# Shaping a nanobody against a DUF503 protein

The surface this nanobody covers is made mostly of β-strands, with neighbouring loops and a little helix, and it mixes nonpolar, aromatic and charged side chains. It belongs to a DUF503 domain-containing protein from an Acidobacteriota bacterium.

Target sequence: MRSRVVTFSFRTDVSGERQDQILNEIAGWKQIEGASHLNRDAKLGLLQRLCYAYVSHDADTDDVVRRLNEFPEIETASEPPRRHL

Starting nanobody: QVQLQESGGGLVQPGGSLRLSCTASESSFTPVNMGWYRQISGKERELVARILSDGSFTDYSDSVKGRFTITRDNTKNTVYLQMNSLKRGDTAVYYCNALAFLGIIELDIWGQGTQVTVSS

This is the structural model for those sequences.
């Protein structure tokens, strides 16, 4: 099992419409199996702007994080902290 | 506390079918994907099938493509694995797995496993 999740957040001044455009673009990347908002209905603004991308097992997660951070609309991208249950 | 409850395993003849189900016990988490892995005796645990929570992507190991189908029912936080045309080589313990978020923390959640035995 090798697909990894990366998370990223949009800046507060990015419209929902623009966020969707960028998500659609990212979902088309060869290295990405899917991308979406984590929870659009979240009460906390930080969580409302939080997104995930599934990185294919053949791809370099560090490269995906770097590409995501190149978007001026994206405040931060990183691998999430992870907890096993 | 989040738990995954698997059911549907058992003994079946070659060529037969089984349907596994897995339900997450807690709805406060935001699931990203759910899926099934299996451990064939003497081997490492391997992916069988997984599905993103929004249904936009499914992934199958080559050994099960065309025979197994994963589906989900988000109203029940449940994923199903329909296993058709079962072979002796499908004998394994099948584990449900979910990746979910609690806030910004990614949770990697595993079930206890259910035995599937394909034997004449």
């Amino acid at each position: 099992m090798r697909s990894r999740v990366v998370t990223f957040s949009f800046r507060t001044d990015v419209s929902g419409e623009r966020q969707d455009q960028i998500l659609n673009e990212i979902a088309g990347w060869k290295q990405i199996e899917g991308a979406s908002h984590l929870n659009r209905d979240a009460k906390l603004g930080l969580l409302q702007r939080l997104c995930y991308a599934y990185v294919s097992h053949d791809a370099d997660t560090d490269d995906v994080v770097r590409r995501l951070n190149e978007f001026p609309e994206i405040e931060t991208a990183s691998e999430p902290p992870r907890r096993h249950l | 506390q989040v738990q995954l409850q698997e059911s549907g395993g058992g003994l079946v003849q070659p060529g037969g079918s089984l349907r596994l189900s897995c339900t997450a016990s807690e709805s406060s988490f935001t699931p990203v994907n759910m899926g099934w892995y299996r451990q064939i005796s003497g081997k490492e645990r391997e992916l069988v099938a997984r599905i993103l929570s929004d249904g936009s992507f499914t992934d199958y190991s080559d050994s099960v493509k065309g025979r197994f189908t994963i589906t989900r029912d988000n109203t029940k936080n449940t994923v199903y694995l329909q296993m058709n045309s079962l072979k002796r080589g499908d004998t394994a313990v099948y584990y449900c797995n979910a990746l979910a978020f609690l806030g910004i923390i990614e949770l990697d959640i595993w079930g206890q496993g259910t035995q599937v035995t394909v034997s004449s």

All structures and outcomes here come from computation, and none from experiment. Each step makes replacements in the parent, the best design so far. Numbering is sequential along each chain and follows no antibody scheme.

## Step 1: L99→E and L107→Y

Is the L99→E, L107→Y variant predicted to bind less well than the starting nanobody? No, far better, and it becomes the parent.

The starting design has no reliable placement on the target. Now, in CDR3, E99 forms salt bridges with the target's R2 and R82, while Y107 rests against its R83 and L85. An acid suits the arginines and a ring offers broad contact, though the two contributions cannot be separated.

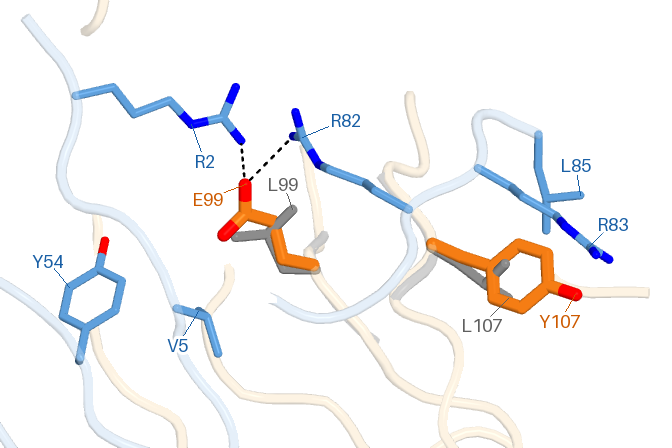
L99→E and L107→Y near target R2, R82, R83 and L85, with old side chains gray, new ones orange and target residues blue. Throughout, dashed lines are the polar contacts of just the one model drawn; the text goes by what most predictions agree on, which may be fewer bonds.

## Step 2: L52→T and F57→L

Are L52→T and F57→L a predicted upgrade for binding? No, they are a large downgrade.

In the parent's CDR2, L52 lies against target Y54, and F57 against target E33 and Y54. The variant has no dependable pose. Both side chains shrink, perhaps leaving that tyrosine poorly covered.

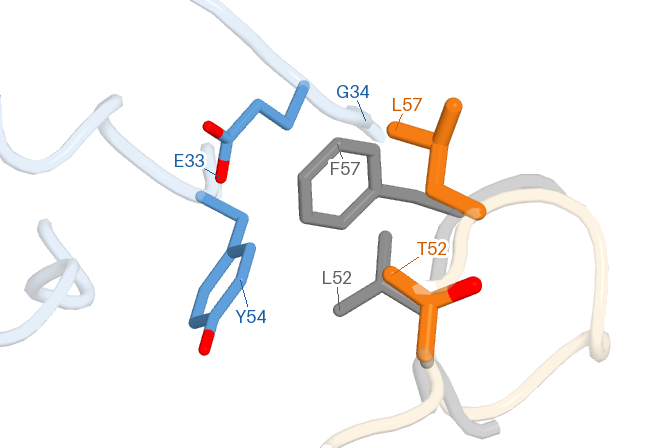
L52→T and F57→L overlaid on the parent's pose, with target E33, G34 and Y54.

## Step 3: I104→V

Would the I104→V variant be expected to bind less well than the parent? No, about as well, and the parent is kept.

I104 in CDR3 only grazes the target's L47, L50, P80 and P81. Valine keeps all but L47, so the missing carbon seems to matter little.

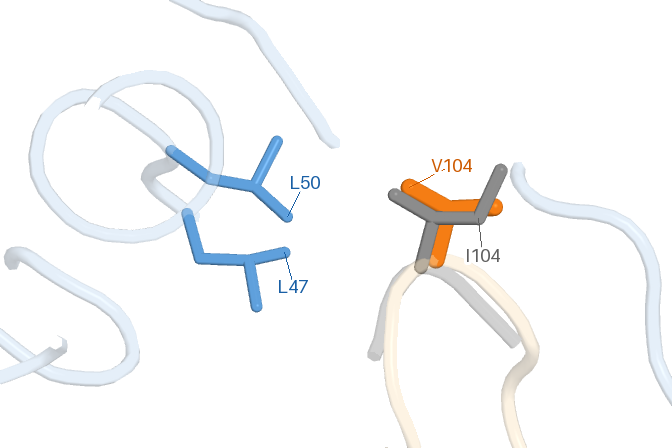
I104→V beside target L47 and L50.

## Step 4: F57→V and E99→L

Does the F57→V, E99→L variant bind less well in the model? Yes, far less well.

The nanobody gives up the ring lying on target E33 and Y54 and the charge paired with target R2 and R82. Either loss could explain why its placement becomes uncertain.

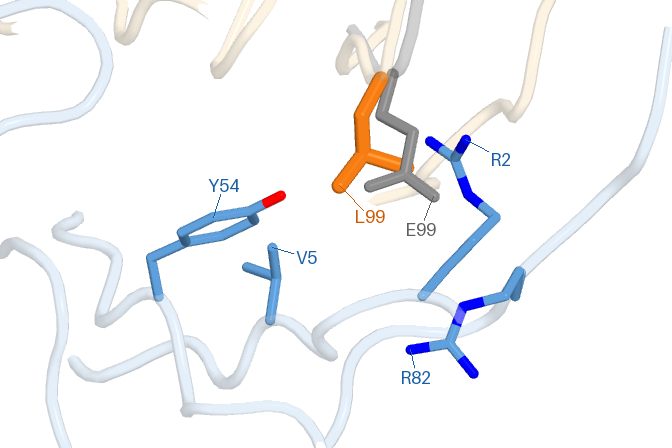
E99→L among target R2, V5, Y54 and R82.

## Step 5: L52→V and D108→P

Is L52→V with D108→P a computed upgrade? No, it is a steep downgrade, with no trustworthy pose.

D108 in CDR3 forms salt bridges with target R2 and R82, a hydrogen bond to target H84, and backbone hydrogen bonds with target R83 and L85. Proline has neither the charge nor a backbone NH. Valine also shortens the nanobody's reach toward target Y54, so the cause may be shared.

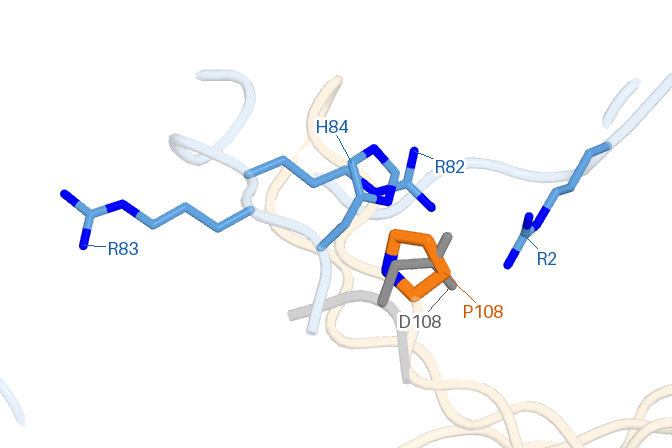
D108→P overlaid on the parent's pose, with target R2, R82, R83 and H84.

## Step 6: F57→N and Y107→R

Would the F57→N, Y107→R variant be predicted to bind less well? Yes, much less well.

Two rings go at once, one from target E33 and Y54, the other from target R83 and L85, and the model cannot settle on a pose. The new arginine may also be repelled by that basic stretch.

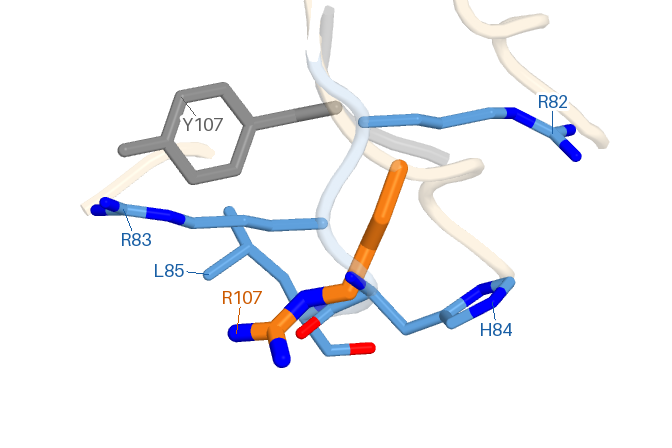
Y107→R overlaid on the parent's pose, with target R82, R83, H84 and L85.

## Step 7: R50→Y and F57→Y

Does the R50→Y, F57→Y variant have weaker predicted binding than the parent? Yes, far weaker, with no reliable placement.

R50 in CDR2 sits near target R2, so removing its like charge looks helpful, and tyrosine at 57 retains a ring for target E33 and Y54. The contacts do not explain this result.

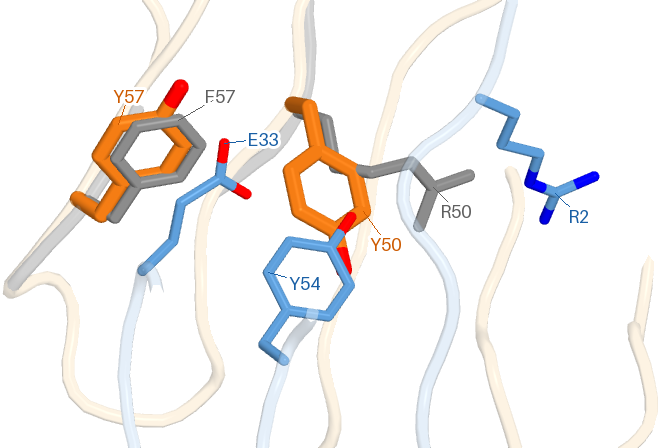
R50→Y and F57→Y overlaid on the parent's pose, with target R2, E33 and Y54.

## Step 8: V32→I

Is V32→I a predicted upgrade for binding? No, it is a downgrade.

V32 in CDR1 touches target Y52, and isoleucine reaches target V5 and Y54 as well. The nanobody's N33 and E99 gain hydrogen bonds to target Y54, and its R50 a salt bridge with target E33. These added contacts leave the decline unexplained, though crowding is possible.

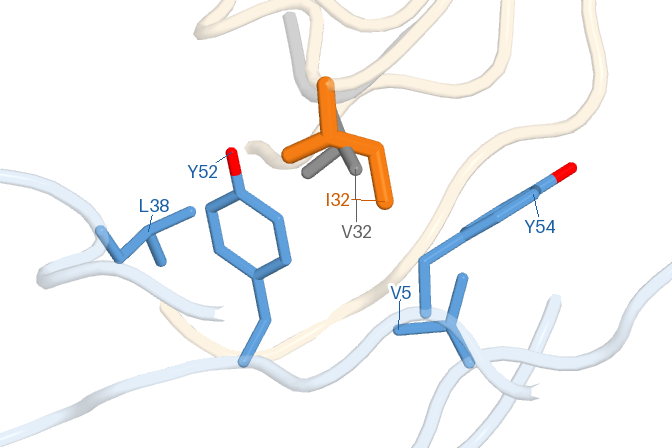
V32→I among target V5, L38, Y52 and Y54.

## Step 9: R50→K and F101→W

Would R50→K with F101→W be expected to weaken binding? Yes, greatly, and the pose becomes uncertain.

F101 in CDR3 nestles among the target's V5, T7, L38 and P80, where tryptophan may be too large. Lysine keeps the positive charge near target R2, but it cannot be ruled out as a cause.

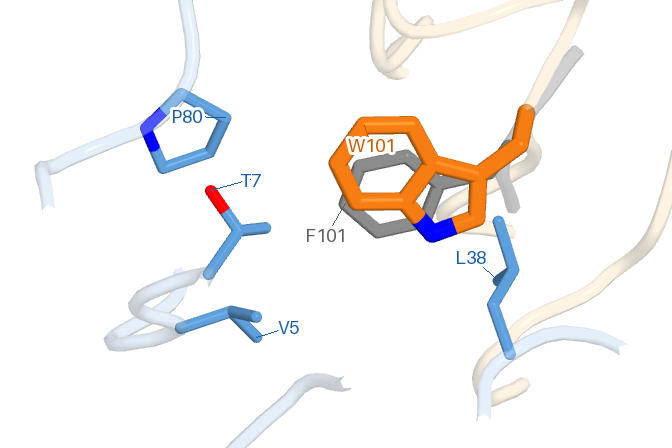
F101→W among target V5, T7, L38 and P80.

## Step 10: G103→V

Does the G103→V variant bind less well in the prediction? Yes, far less well.

G103 in CDR3 merely brushes target L38, L47 and L50. Valine might seem to suit these leucines, yet no dependable pose remains. The loop probably needs glycine's small size or backbone freedom.

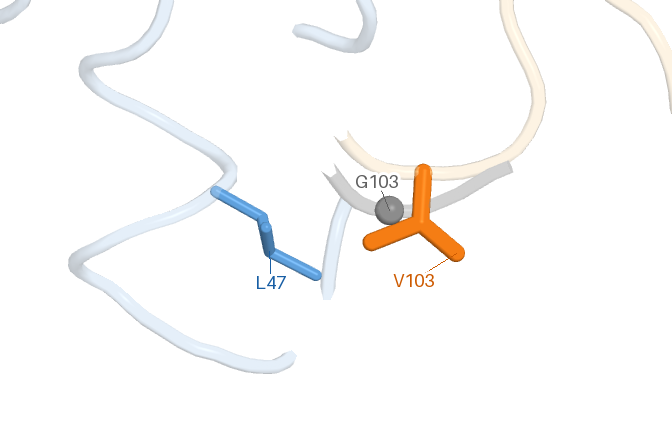
G103→V beside target L47.

## Step 11: V32→F and L52→S

Are V32→F and L52→S an upgrade in modelled binding? No, they are a major downgrade, without a credible pose.

Phenylalanine adds bulk against target Y52, where even isoleucine is unfavorable, and serine withdraws nonpolar contact from target Y54. Either could be responsible.

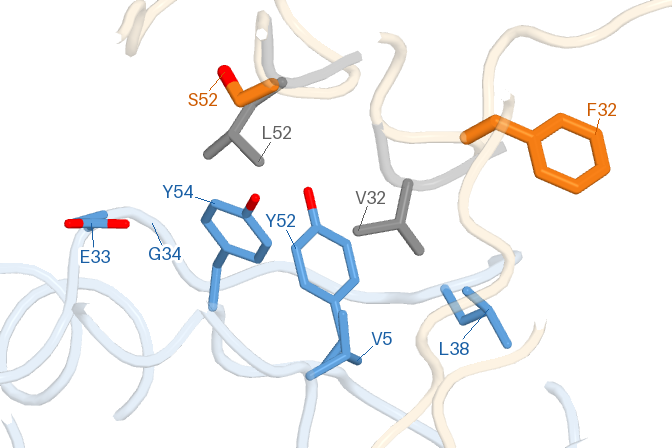
V32→F and L52→S overlaid on the parent's pose, with target E33, G34, Y52 and Y54.

## Step 12: T30→N

Would the T30→N variant be predicted to bind less well? Yes, much less well.

T30 in CDR1 leans on target L38, and with asparagine the placement is unreliable. Threonine's methyl group plausibly suits leucine better than a polar amide does.

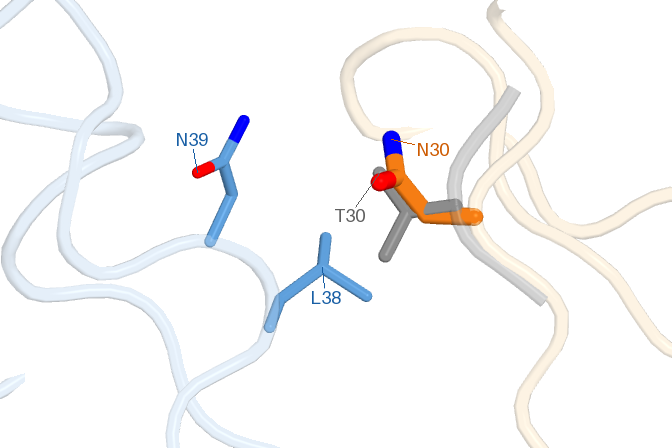
T30→N beside target L38 and N39.

## Step 13: N33→Y and F101→L

Is the N33→Y, F101→L variant computed to bind less well? Yes, by a wide margin, and its pose is unresolved.

N33 in CDR1 already meets target Y54, and tyrosine might crowd it. Leucine may also underfill the space that F101 occupies between target V5, T7, L38 and P80.

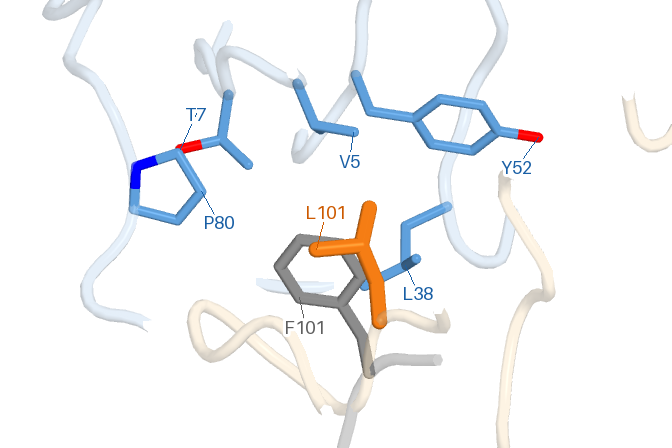
F101→L among target V5, T7, L38, Y52 and P80.

## Step 14: N97→Q and D108→P

Is N97→Q with D108→P a predicted upgrade? No, it is a large downgrade, with no convincing placement.

N97 in CDR3 hydrogen-bonds to target R2, and the longer glutamine may miss that geometry. Proline again removes the charge and backbone NH beside target R82 to L85. Its recurrence makes it a suspect, but it is never tested alone.

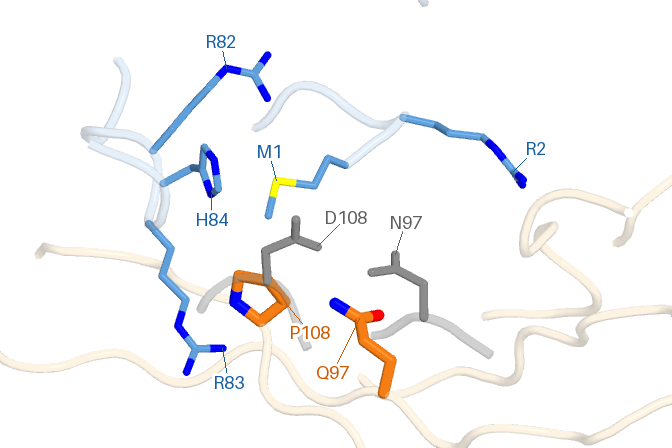
N97→Q and D108→P near target M1, R2, R82, R83 and H84.

## Step 15: Y107→H

Would the Y107→H variant be expected to bind less well? Yes, far less well.

This replacement alone leaves the pose uncertain. Histidine is smaller and more polar than tyrosine, and probably covers target R83 and L85 too poorly. Simply having a ring appears insufficient.

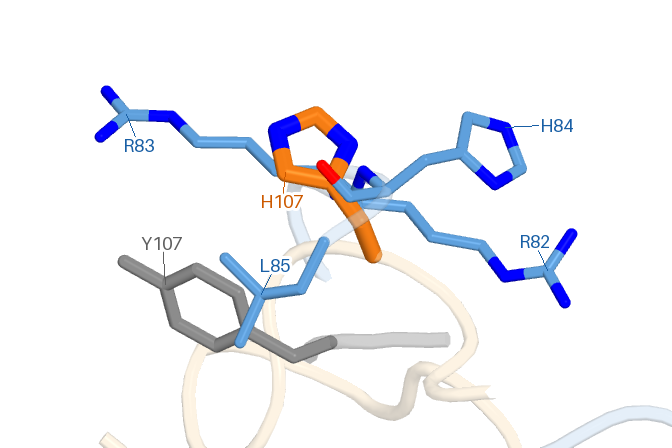
Y107→H overlaid on the parent's pose, with target R82, R83, H84 and L85.

## Step 16: D54→T and F57→Y

Does the D54→T, F57→Y variant bind less well in the model? No, it binds better and becomes the parent.

D54 in CDR2 has no steady target contact, whereas threonine lightly touches target S36 and Y52. Y57 keeps the contacts with target E33 and Y54. Shedding an unpaired charge may help, but neither replacement is isolated. Since Y57 is tolerated here, R50→Y becomes the likelier problem in step 7.

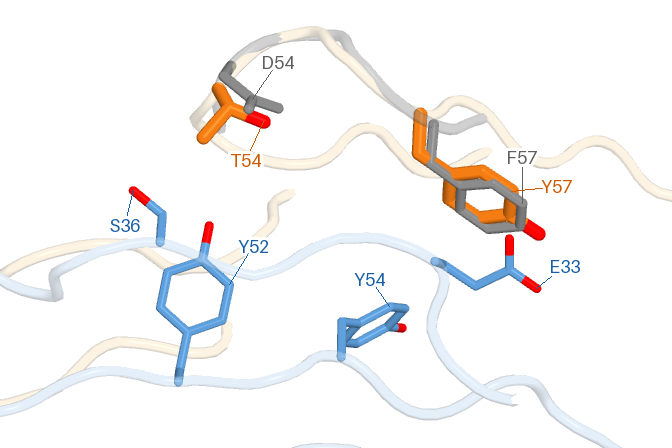
D54→T and F57→Y near target E33, S36, Y52 and Y54.

## Step 17: E99→Q and Y107→Q

Are E99→Q and Y107→Q a computed upgrade? No, they are a sharp downgrade.

Neutral Q99 rests on target R2 and loses the salt bridge to target R82, while Q107 keeps target R83 but loses L85. The nanobody's D108 loses its backbone bonds to target R83 and L85, and its E106 leaves target V5 and pairs with R82. This suggests that CDR3 loosens along the target strand.

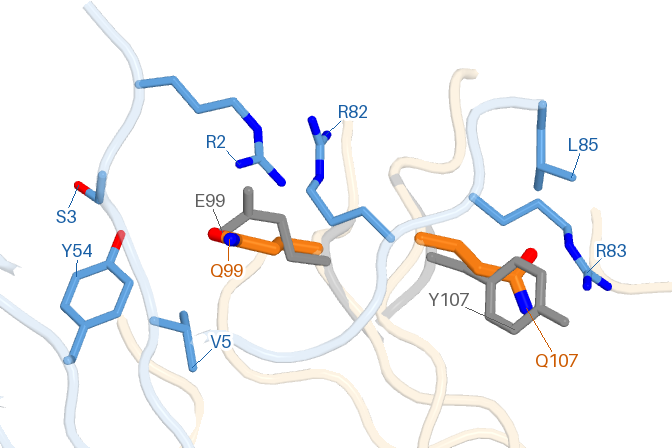
E99→Q and Y107→Q near target R2, R82, R83 and L85.

## Step 18: V32→I

Would V32→I be predicted to weaken binding in the current parent? Yes, as it does in the earlier one.

Isoleucine adds target V5 to valine's contact with target Y52, and the nanobody's E106 gains a salt bridge with target R82. Again the contacts offer no explanation, but the repeat suggests valine is the better size.

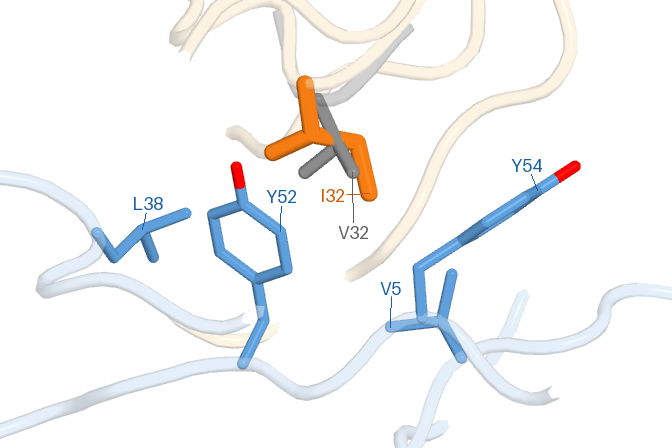
V32→I with target V5, L38, Y52 and Y54.

## Step 19: N33→M

Is the N33→M variant predicted to bind less well? No, far better, and it is carried forward.

In this parent N33 only skims target Y54. Methionine lies against it, and its flexible, sulfur-containing chain probably suits the aromatic ring. The nanobody's L52 gains contacts with target G34 and Y52. Its E106 takes over the salt bridge to target R82 from E99 and D108, and D108 loses its backbone bond to target L85.

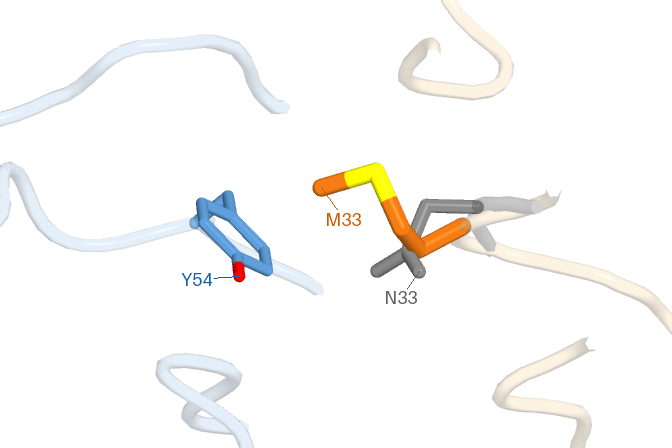
N33→M beside target Y54.

## What this target wants

The best design carries N33→M, D54→T, F57→Y, L99→E and L107→Y. It has a confidently modelled interface and is predicted to bind far better than the start.

Final nanobody: QVQLQESGGGLVQPGGSLRLSCTASESSFTPVMMGWYRQISGKERELVARILSTGSYTDYSDSVKGRFTITRDNTKNTVYLQMNSLKRGDTAVYYCNAEAFLGIIEYDIWGQGTQVTVSS

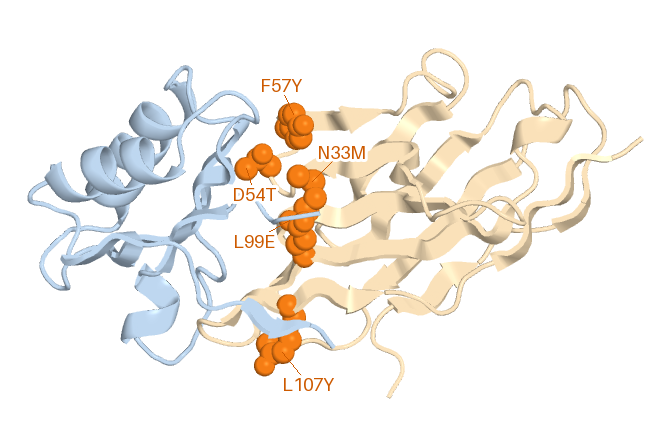
The final complex, with the target pale blue, the nanobody pale orange and side chains that differ from the start as orange spheres.

Around the target's Y52 and Y54, the predictions favor fitted nonpolar side chains: valine at nanobody position 32, methionine at 33 and, less certainly, leucine at 52. They also favor threonine at 30 against target L38. Designs that fare well keep a ring at 57 beside target E33, and phenylalanine at 101 among target V5, T7, L38 and P80.

Along target P81 to L85, the predictions favor tyrosine at nanobody position 107, with E106 and D108 making backbone hydrogen bonds. Acidic side chains appear to suit this basic region, although their partners shift: in the final design, the nanobody's E106 pairs with target R82 and its E99 hydrogen-bonds to target S3.

In the nanobody, the predictions argue against extra bulk at 32 or 103, asparagine at 30 and histidine at 107. Proline at 108 and changes to R50 or F101 also look risky, though they appear only alongside other replacements.